Client: My target is the ribonuclease P/MRP protein subunit POP5 from Ixodidae, or possibly one domain of it: MVRLKHRYILVEILWKDWQNPSIHQLPVAEEDIYGSVRNAIQYLHGEFGVGVTRFHLTIKFFNPYTRVFLLRTRRGAHTLTLSALPFVTKIKDDAATLRVLKLAGTIRSCLKFLKKYDCAVMLDVLNRAVSAEAKRQAKEKIAEVYASMETTKGGIRPM

My starting binder is this nanobody: DVQLVESGGGLVQAGGSLRLSCAASGFTVSDYFMYWGRQAPGKGREWVSDINPKYDAGYYASSVKGRFTISRDNAKNTLYLQMNNLKPEDTALYYCVKTDDPDDENTPKVWGQGTQVTVSS

Here is the predicted structure of the unmutated complex.
Amino acid sequence: MVRLKHRYILVEILWKDWQNPSIHQLPVAEEDIYGSVRNAIQYLHGEFGVGVTRFHLTIKFFNPYTRVFLLRTRRGAHTLTLSALPFVTKIKDDAATLRVLKLAGTIRSCLKFLKKYDCAVMLDVLNRAVSAEAKRQAKEKIAEVYASMETTKGGIRPM
Amino acid sequence: DVQLVESGGGLVQAGGSLRLSCAASGFTVSDYFMYWGRQAPGKGREWVSDINPKYDAGYYASSVKGRFTISRDNAKNTLYLQMNNLKPEDTALYYCVKTDDPDDENTPKVWGQGTQVTVSS
């Protein structure tokens, strides 16, 4: 019998500029995102919620260009983490909200979803691009993101 | 042979400072979530502070935030708790903990014996 110890939550950051994006790379680090999520858990679930989640709560990757991160949390406690995500209203000093894209038992399942999601986003960006240079840059960024995801699925020790 | 040895406790007057040390052997402190806990007489165990191994960032219980600082020295394989502006309510047995490895179910949680901190008014 295979038991999955963790749940993975694929999350998109809706930065304050989400309707009219004006910045290329989000000016935040994984630590800032981790802190915001941890604060939201404390806000909604108090010290109990932080106590049962904090030592298994990990950001597996964050792409500041696509504004997507992968959050690992322990199975069972993942409902506390998941329910707290809508209560994130800022990251560091800037307004932001979170949109859950996928909940899965494996990183591979989240990466598979993300490939399909990014293809749809890439098509939308290409359809809106006003110049050949903008289209080429968008294609290069998406290819780089996919290459980055393939290298991170090998795992980071100890995590 | 995983072992945690706390030191640096003692008797101090209110408003004073102490620095606790937790010397680790048998594992590398930067590989695990580690935390400080405390237990006051007649009370349950209370989480005080932890440090995320990935970001080297400290997190604190509301009762100690702004007064306590967690840190580590990877070269000495040691976790620290700097305690400033101590209050009688901080009187407790302070202990450090190595958490289990979230990716290896066979890695047990390890506790230190603790070091006594007594804050007089």

How does it sit on the target?

Consultant: All the structures and changes in binding discussed here are predicted, not measured. Numbering runs sequentially along each chain, without an antibody scheme.

The binder's Phe33 and Tyr35 in CDR1 and Thr99 in CDR3 gather around target Phe55, while framework Trp47 rests on target Arg54. CDR2 meets a helical surface bearing target Glu30, Glu31, Tyr34 and Arg38. In CDR3, Pro102 lies against target His6, and Asp103 forms a salt bridge with target Arg72.

Client: How would you characterise the effect of p.Asp50Thr, in CDR2?

Consultant: Very unfavourable: predicted binding suffers badly. Binder Asp50 forms salt bridges with target Arg38 and Arg54 and touches target Phe55. With threonine, the candidate has no reliable placement, probably because a neutral side chain cannot balance those arginines. The start remains our working design.

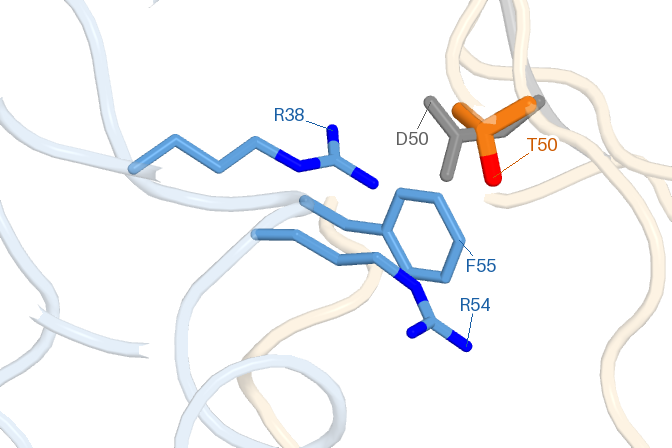
The p.Asp50Thr variant is laid onto the earlier pose, with the old side chain gray, the new one orange, and target Arg38, Arg54 and Phe55 blue. These views use one predicted model apiece and draw its polar contacts as dashes; the discussion ignores those that don't recur across predictions.

Client: Your verdict on p.Tyr35Arg, in CDR1?

Consultant: Strongly detrimental, by prediction. Binder Tyr35 lies against target Phe55, and the arginine candidate finds no convincing fit. A flexible, charged side chain is presumably a poor partner for that nonpolar ring.

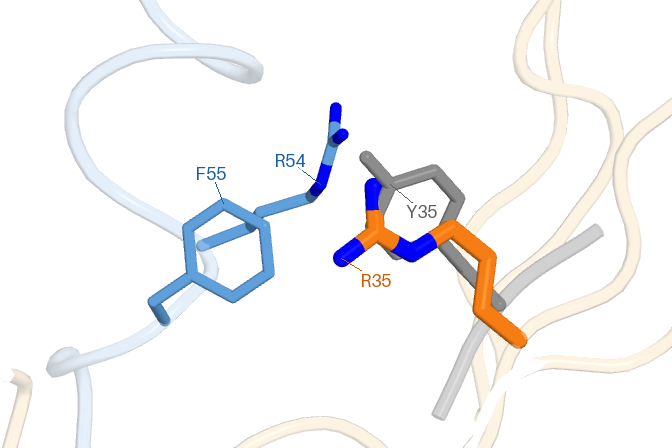
The p.Tyr35Arg swap is shown with target Arg54 and Phe55.

Client: What affinity change is expected for p.Tyr35Phe together with p.Tyr55Glu, in CDR2?

Consultant: A large predicted decrease. Binder Tyr55 hydrogen-bonds to target Glu30 and nestles against target Glu30, Glu31 and Tyr34. Glutamate there may repel the acidic pair, while binder position 35 loses only a hydroxyl. The pose becomes uncertain, but neither swap can be blamed alone.

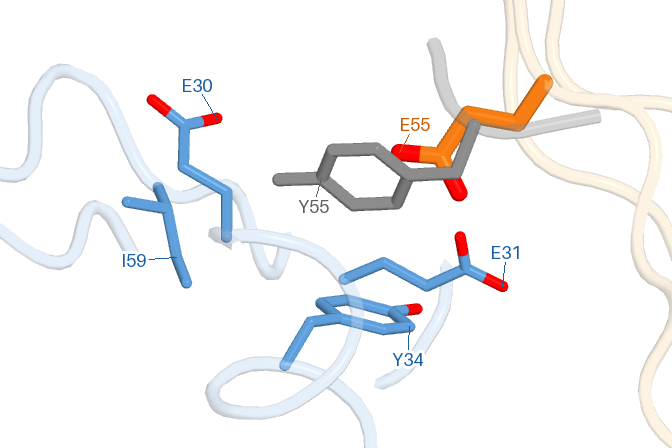
The p.Tyr55Glu swap is overlaid on the earlier pose beside target Glu30, Glu31, Tyr34 and Ile59.

Client: How does p.Lys54Gly, in CDR2, affect binding?

Consultant: Modelled binding suffers greatly. Binder Lys54 pairs with target Glu30 and hydrogen-bonds to the backbone of target Ile59. Glycine removes the charged side chain and may loosen the loop, which could explain why no dependable pose emerges.

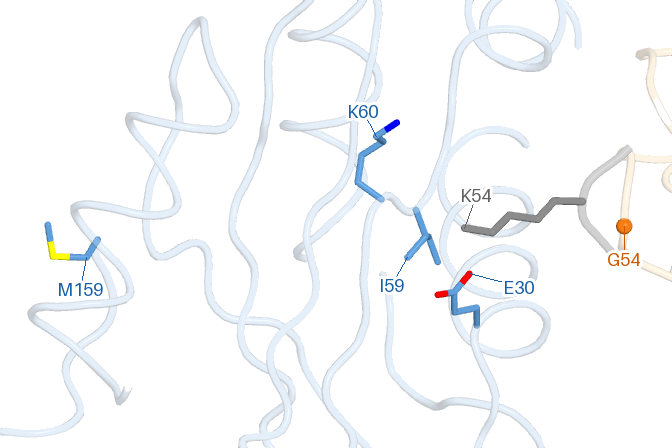
The p.Lys54Gly swap is shown with target Glu30, Ile59, Lys60 and Met159.

Client: What is the verdict on p.Tyr55Glu with p.Tyr59Leu, both in CDR2?

Consultant: Highly detrimental in the prediction. Binder Tyr59 rests on target Tyr34 and Arg38, so this candidate gives up that ring as well as the one beside target Glu30. Its placement is unresolved. Lost aromatic packing and charge repulsion are both plausible, and their shares cannot be separated.

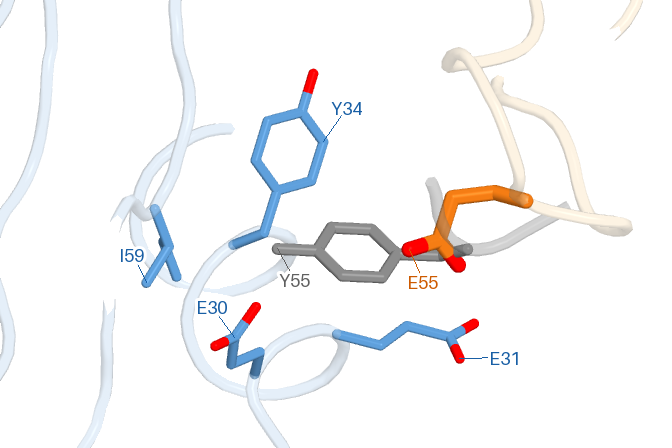
The p.Tyr55Glu swap is laid onto the earlier pose near target Glu30, Glu31, Tyr34 and Ile59.

Client: What should happen to affinity with p.Tyr55His alone?

Consultant: It is expected to fall steeply. Histidine keeps a ring and can hydrogen-bond, yet gives no trustworthy pose. It may be too short to reach target Glu30 while covering target Glu31 and Tyr34 as tyrosine does.

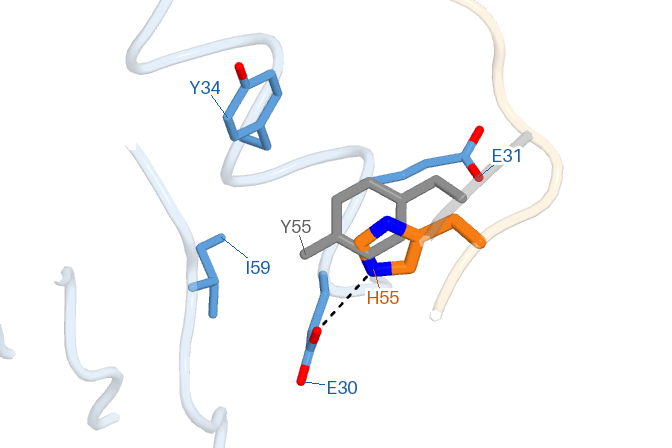
The p.Tyr55His swap appears beside target Glu30, Glu31, Tyr34 and Ile59.

Client: And the effect of p.Tyr55Val?

Consultant: Very unfavourable for computed binding. Valine has neither a hydroxyl for target Glu30 nor a broad face for target Tyr34, and the candidate has no settled position. Nonpolar character alone seems insufficient here.

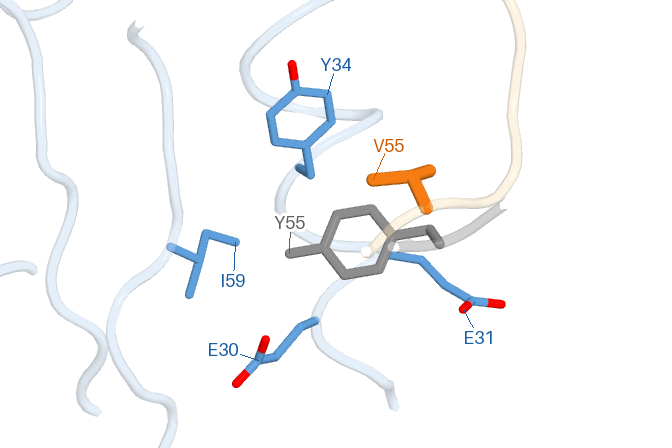
The p.Tyr55Val swap is drawn with target Glu30, Glu31, Tyr34 and Ile59.

Client: How do you judge p.Tyr55Asn?

Consultant: As severely detrimental, going by the prediction. Asparagine could donate a hydrogen bond, but it is much smaller than tyrosine, and no clear pose results. I infer that the patch around target Glu30 needs reach, ring surface and a donor together.

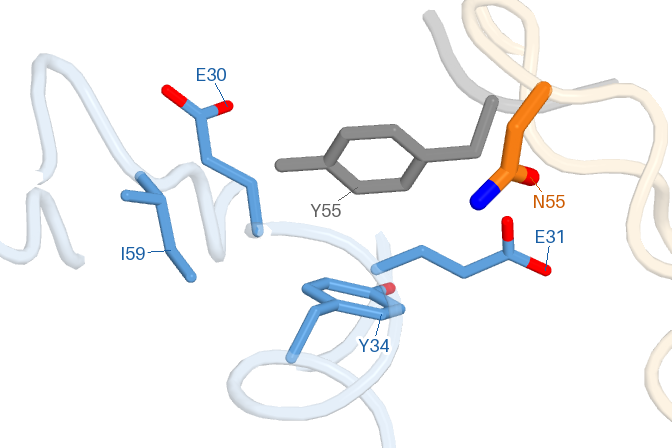
The p.Tyr55Asn variant is overlaid on the earlier pose with target Glu30, Glu31, Tyr34 and Ile59.

Client: What affinity change do you expect from p.Ala57Leu, in CDR2?

Consultant: A predicted decrease. Binder Ala57 only grazes target Glu31, and with leucine the complex cannot be placed with confidence. That faint contact does not explain the loss. The working design is still the start.

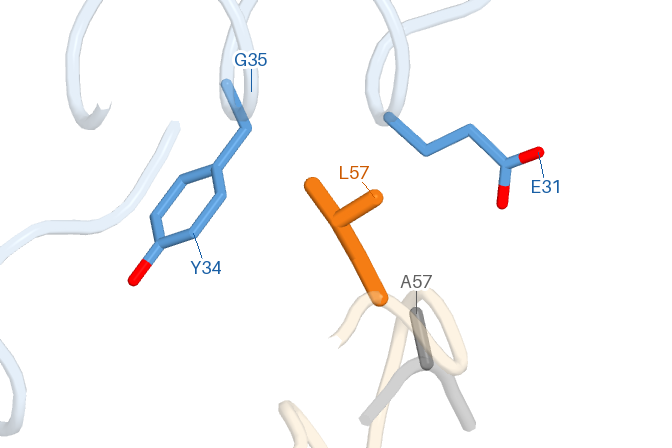
The p.Ala57Leu swap is shown with target Glu31, Tyr34 and Gly35.

Client: How would you describe p.Asn52His plus p.Ala57Thr, both in CDR2?

Consultant: Favourable: predicted binding improves. Binder Asn52 hardly reaches target Tyr34, whereas His52 sits against it. Binder Thr57 both contacts target Glu31 and hydrogen-bonds to it. A ring meeting a ring and a hydroxyl meeting a carboxylate could each help, so the credit belongs to the pair. Both swaps enter the working design.

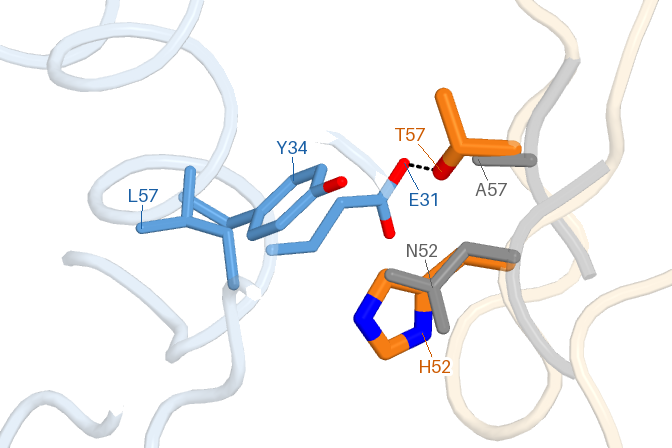
The p.Asn52His and p.Ala57Thr swaps are shown with target Glu31, Tyr34 and Leu57.

Client: On that background, what is your verdict on p.Tyr59Glu?

Consultant: Detrimental, as modelled. Binder Glu59 trades tyrosine's packing on target Tyr34 and Arg38 for a salt bridge to that arginine and contact with target Arg54, but it lies near the like-charged target Glu47.

The binder shifts and gains contacts, including a salt bridge from its Asp101 to target Arg74. However, its Asp50 loses target Arg38, its Tyr35 leaves target Phe55, and its Trp47 leaves target Arg54. The losses apparently outweigh the gains, and binder Tyr59 stays.

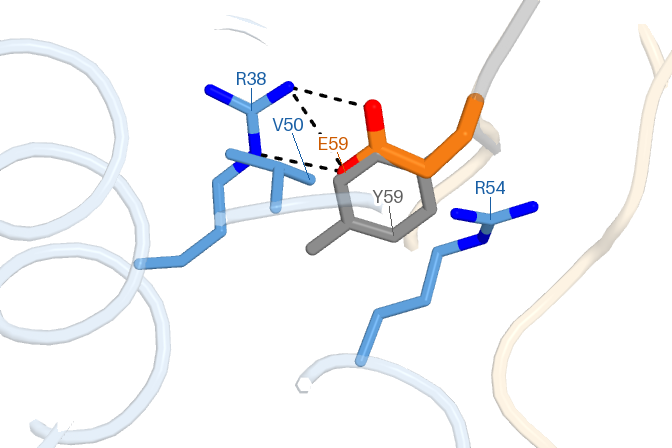
The p.Tyr59Glu swap is shown with target Arg38, Val50 and Arg54, with the old binder laid onto the new pose.

Client: What is expected of affinity with p.His52Met?

Consultant: A computed drop. Methionine still meets target Tyr34, and binder Phe33 picks up target Arg54. But binder Asp50, Thr57 and Pro102 lose their packing against target Phe55, Glu31 and His6, respectively. Histidine's rigid ring may support the surrounding fit better, and it is retained.

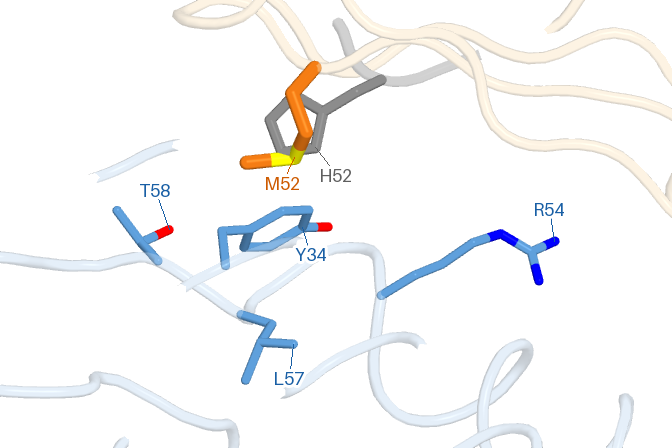
The p.His52Met swap appears with target Tyr34, Arg54, Leu57 and Thr58.

Client: What effect does p.His52Ile with p.Tyr59Gln have?

Consultant: A very unfavourable one for predicted binding. Both swaps remove rings that lie against target Tyr34, and no credible pose remains. That suggests aromatic partners suit this spot, though it isolates neither swap. The working design is unchanged.

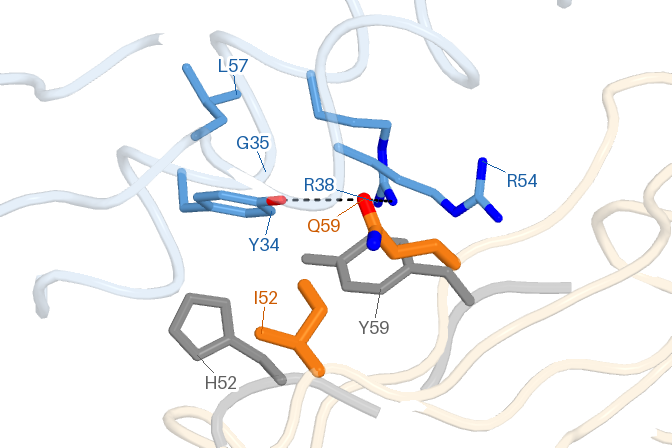
The p.His52Ile and p.Tyr59Gln swaps are drawn with target Tyr34, Gly35, Arg38, Arg54 and Leu57.

Client: Your verdict on p.Phe33Trp, in CDR1?

Consultant: Beneficial, by prediction. Binder Phe33 contacts target Phe55, while Trp33 spans both target Phe55 and Tyr34. The larger ring system probably buries more of this aromatic patch, outweighing the packing lost between binder Thr57 and target Glu31. The swap joins the working design.

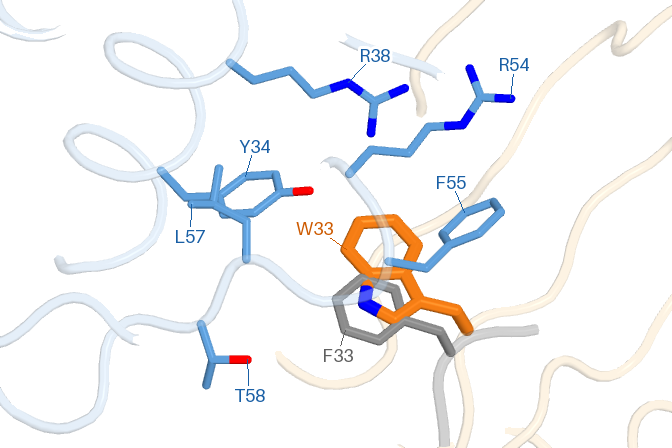
The p.Phe33Trp swap is shown among target residues including Tyr34, Arg38, Arg54 and Phe55.

Client: What is the expected affinity change for p.Thr99Val, in CDR3?

Consultant: A predicted increase. Both residues touch target Phe55, but valine has a methyl in place of the hydroxyl, which likely suits the nonpolar ring better.

The pose also adjusts. Binder Trp47 gains contact with target Glu47, and the backbones of binder Tyr60 and Ser62 hydrogen-bond to target Gln42 and Glu47, respectively, while binder Asp50 leaves target Phe55. Some of the benefit may therefore come through the framework. The swap is carried forward.

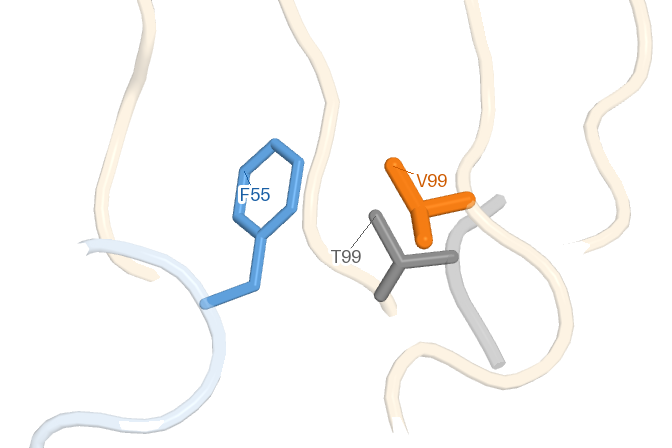
The p.Thr99Val swap is shown beside target Phe55.

Client: How would you characterise p.Thr57Leu combined with p.Thr107Ser, in CDR3?

Consultant: Neutral: predicted binding is about the same. Binder Leu57 replaces the hydrogen bond to target Glu31 with packing, and binder position 107 makes no lasting contact either way. Binder Asp103 gains contacts with target His6 and His56, as does binder Glu105 with target Leu4. Meanwhile, binder Tyr59 loses target Gly35, and binder Pro102 loses its backbone hydrogen bond to target His56.

These changes seem to cancel. Since leucine does worse than alanine in the starting design, its effect probably depends on context. Neither swap is kept.

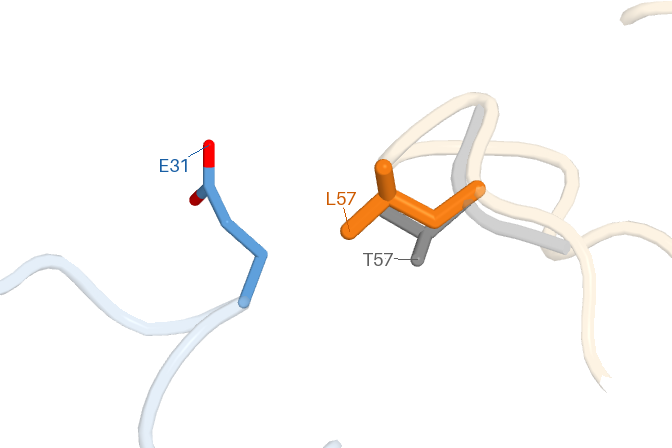
The p.Thr57Leu swap is shown beside target Glu31.

Client: Which candidate ranks best overall?

Consultant: The working design carrying p.Phe33Trp, p.Asn52His, p.Ala57Thr and p.Thr99Val. Its interface is confidently modelled, and it is predicted to bind far better than the start.

Its sequence is: DVQLVESGGGLVQAGGSLRLSCAASGFTVSDYWMYWGRQAPGKGREWVSDIHPKYDTGYYASSVKGRFTISRDNAKNTLYLQMNNLKPEDTALYYCVKVDDPDDENTPKVWGQGTQVTVSS

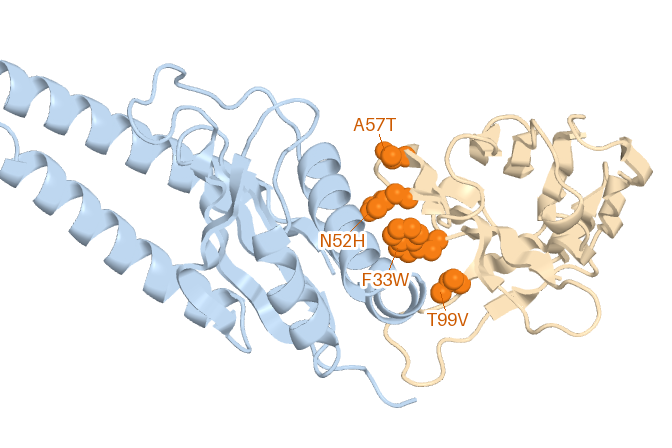
The whole final complex shows the target in pale blue and the binder in pale orange, with side chains that differ from the start as orange spheres.

Client: So what does this target want from a binder?

Consultant: The predictions favour covering target Tyr34 and Phe55 with aromatic and nonpolar side chains. Binder Trp33 spans both, binder His52 and Tyr59 meet the tyrosine, and binder Tyr35 and Val99 meet the phenylalanine.

Around that core, they favour complementary charges and hydrogen bonds: binder Asp50 for target Arg38 and Arg54, and binder Lys54 and Tyr55 for target Glu30. Binder Thr57 suits target Glu31, though that position appears less strict. CDR3 follows the target's N-terminal loop through backbone hydrogen bonds, with its Asp101 and Asp103 pairing with target Arg3 and Arg72, but no swap tests those residues directly.

On the binder, the predictions argue against removing the charges at 50 and 54, replacing Tyr55 with something smaller or acidic, putting arginine at 35, or giving up the rings at 52 and 59. They favour preserving that packing even when a swap offers a new salt bridge.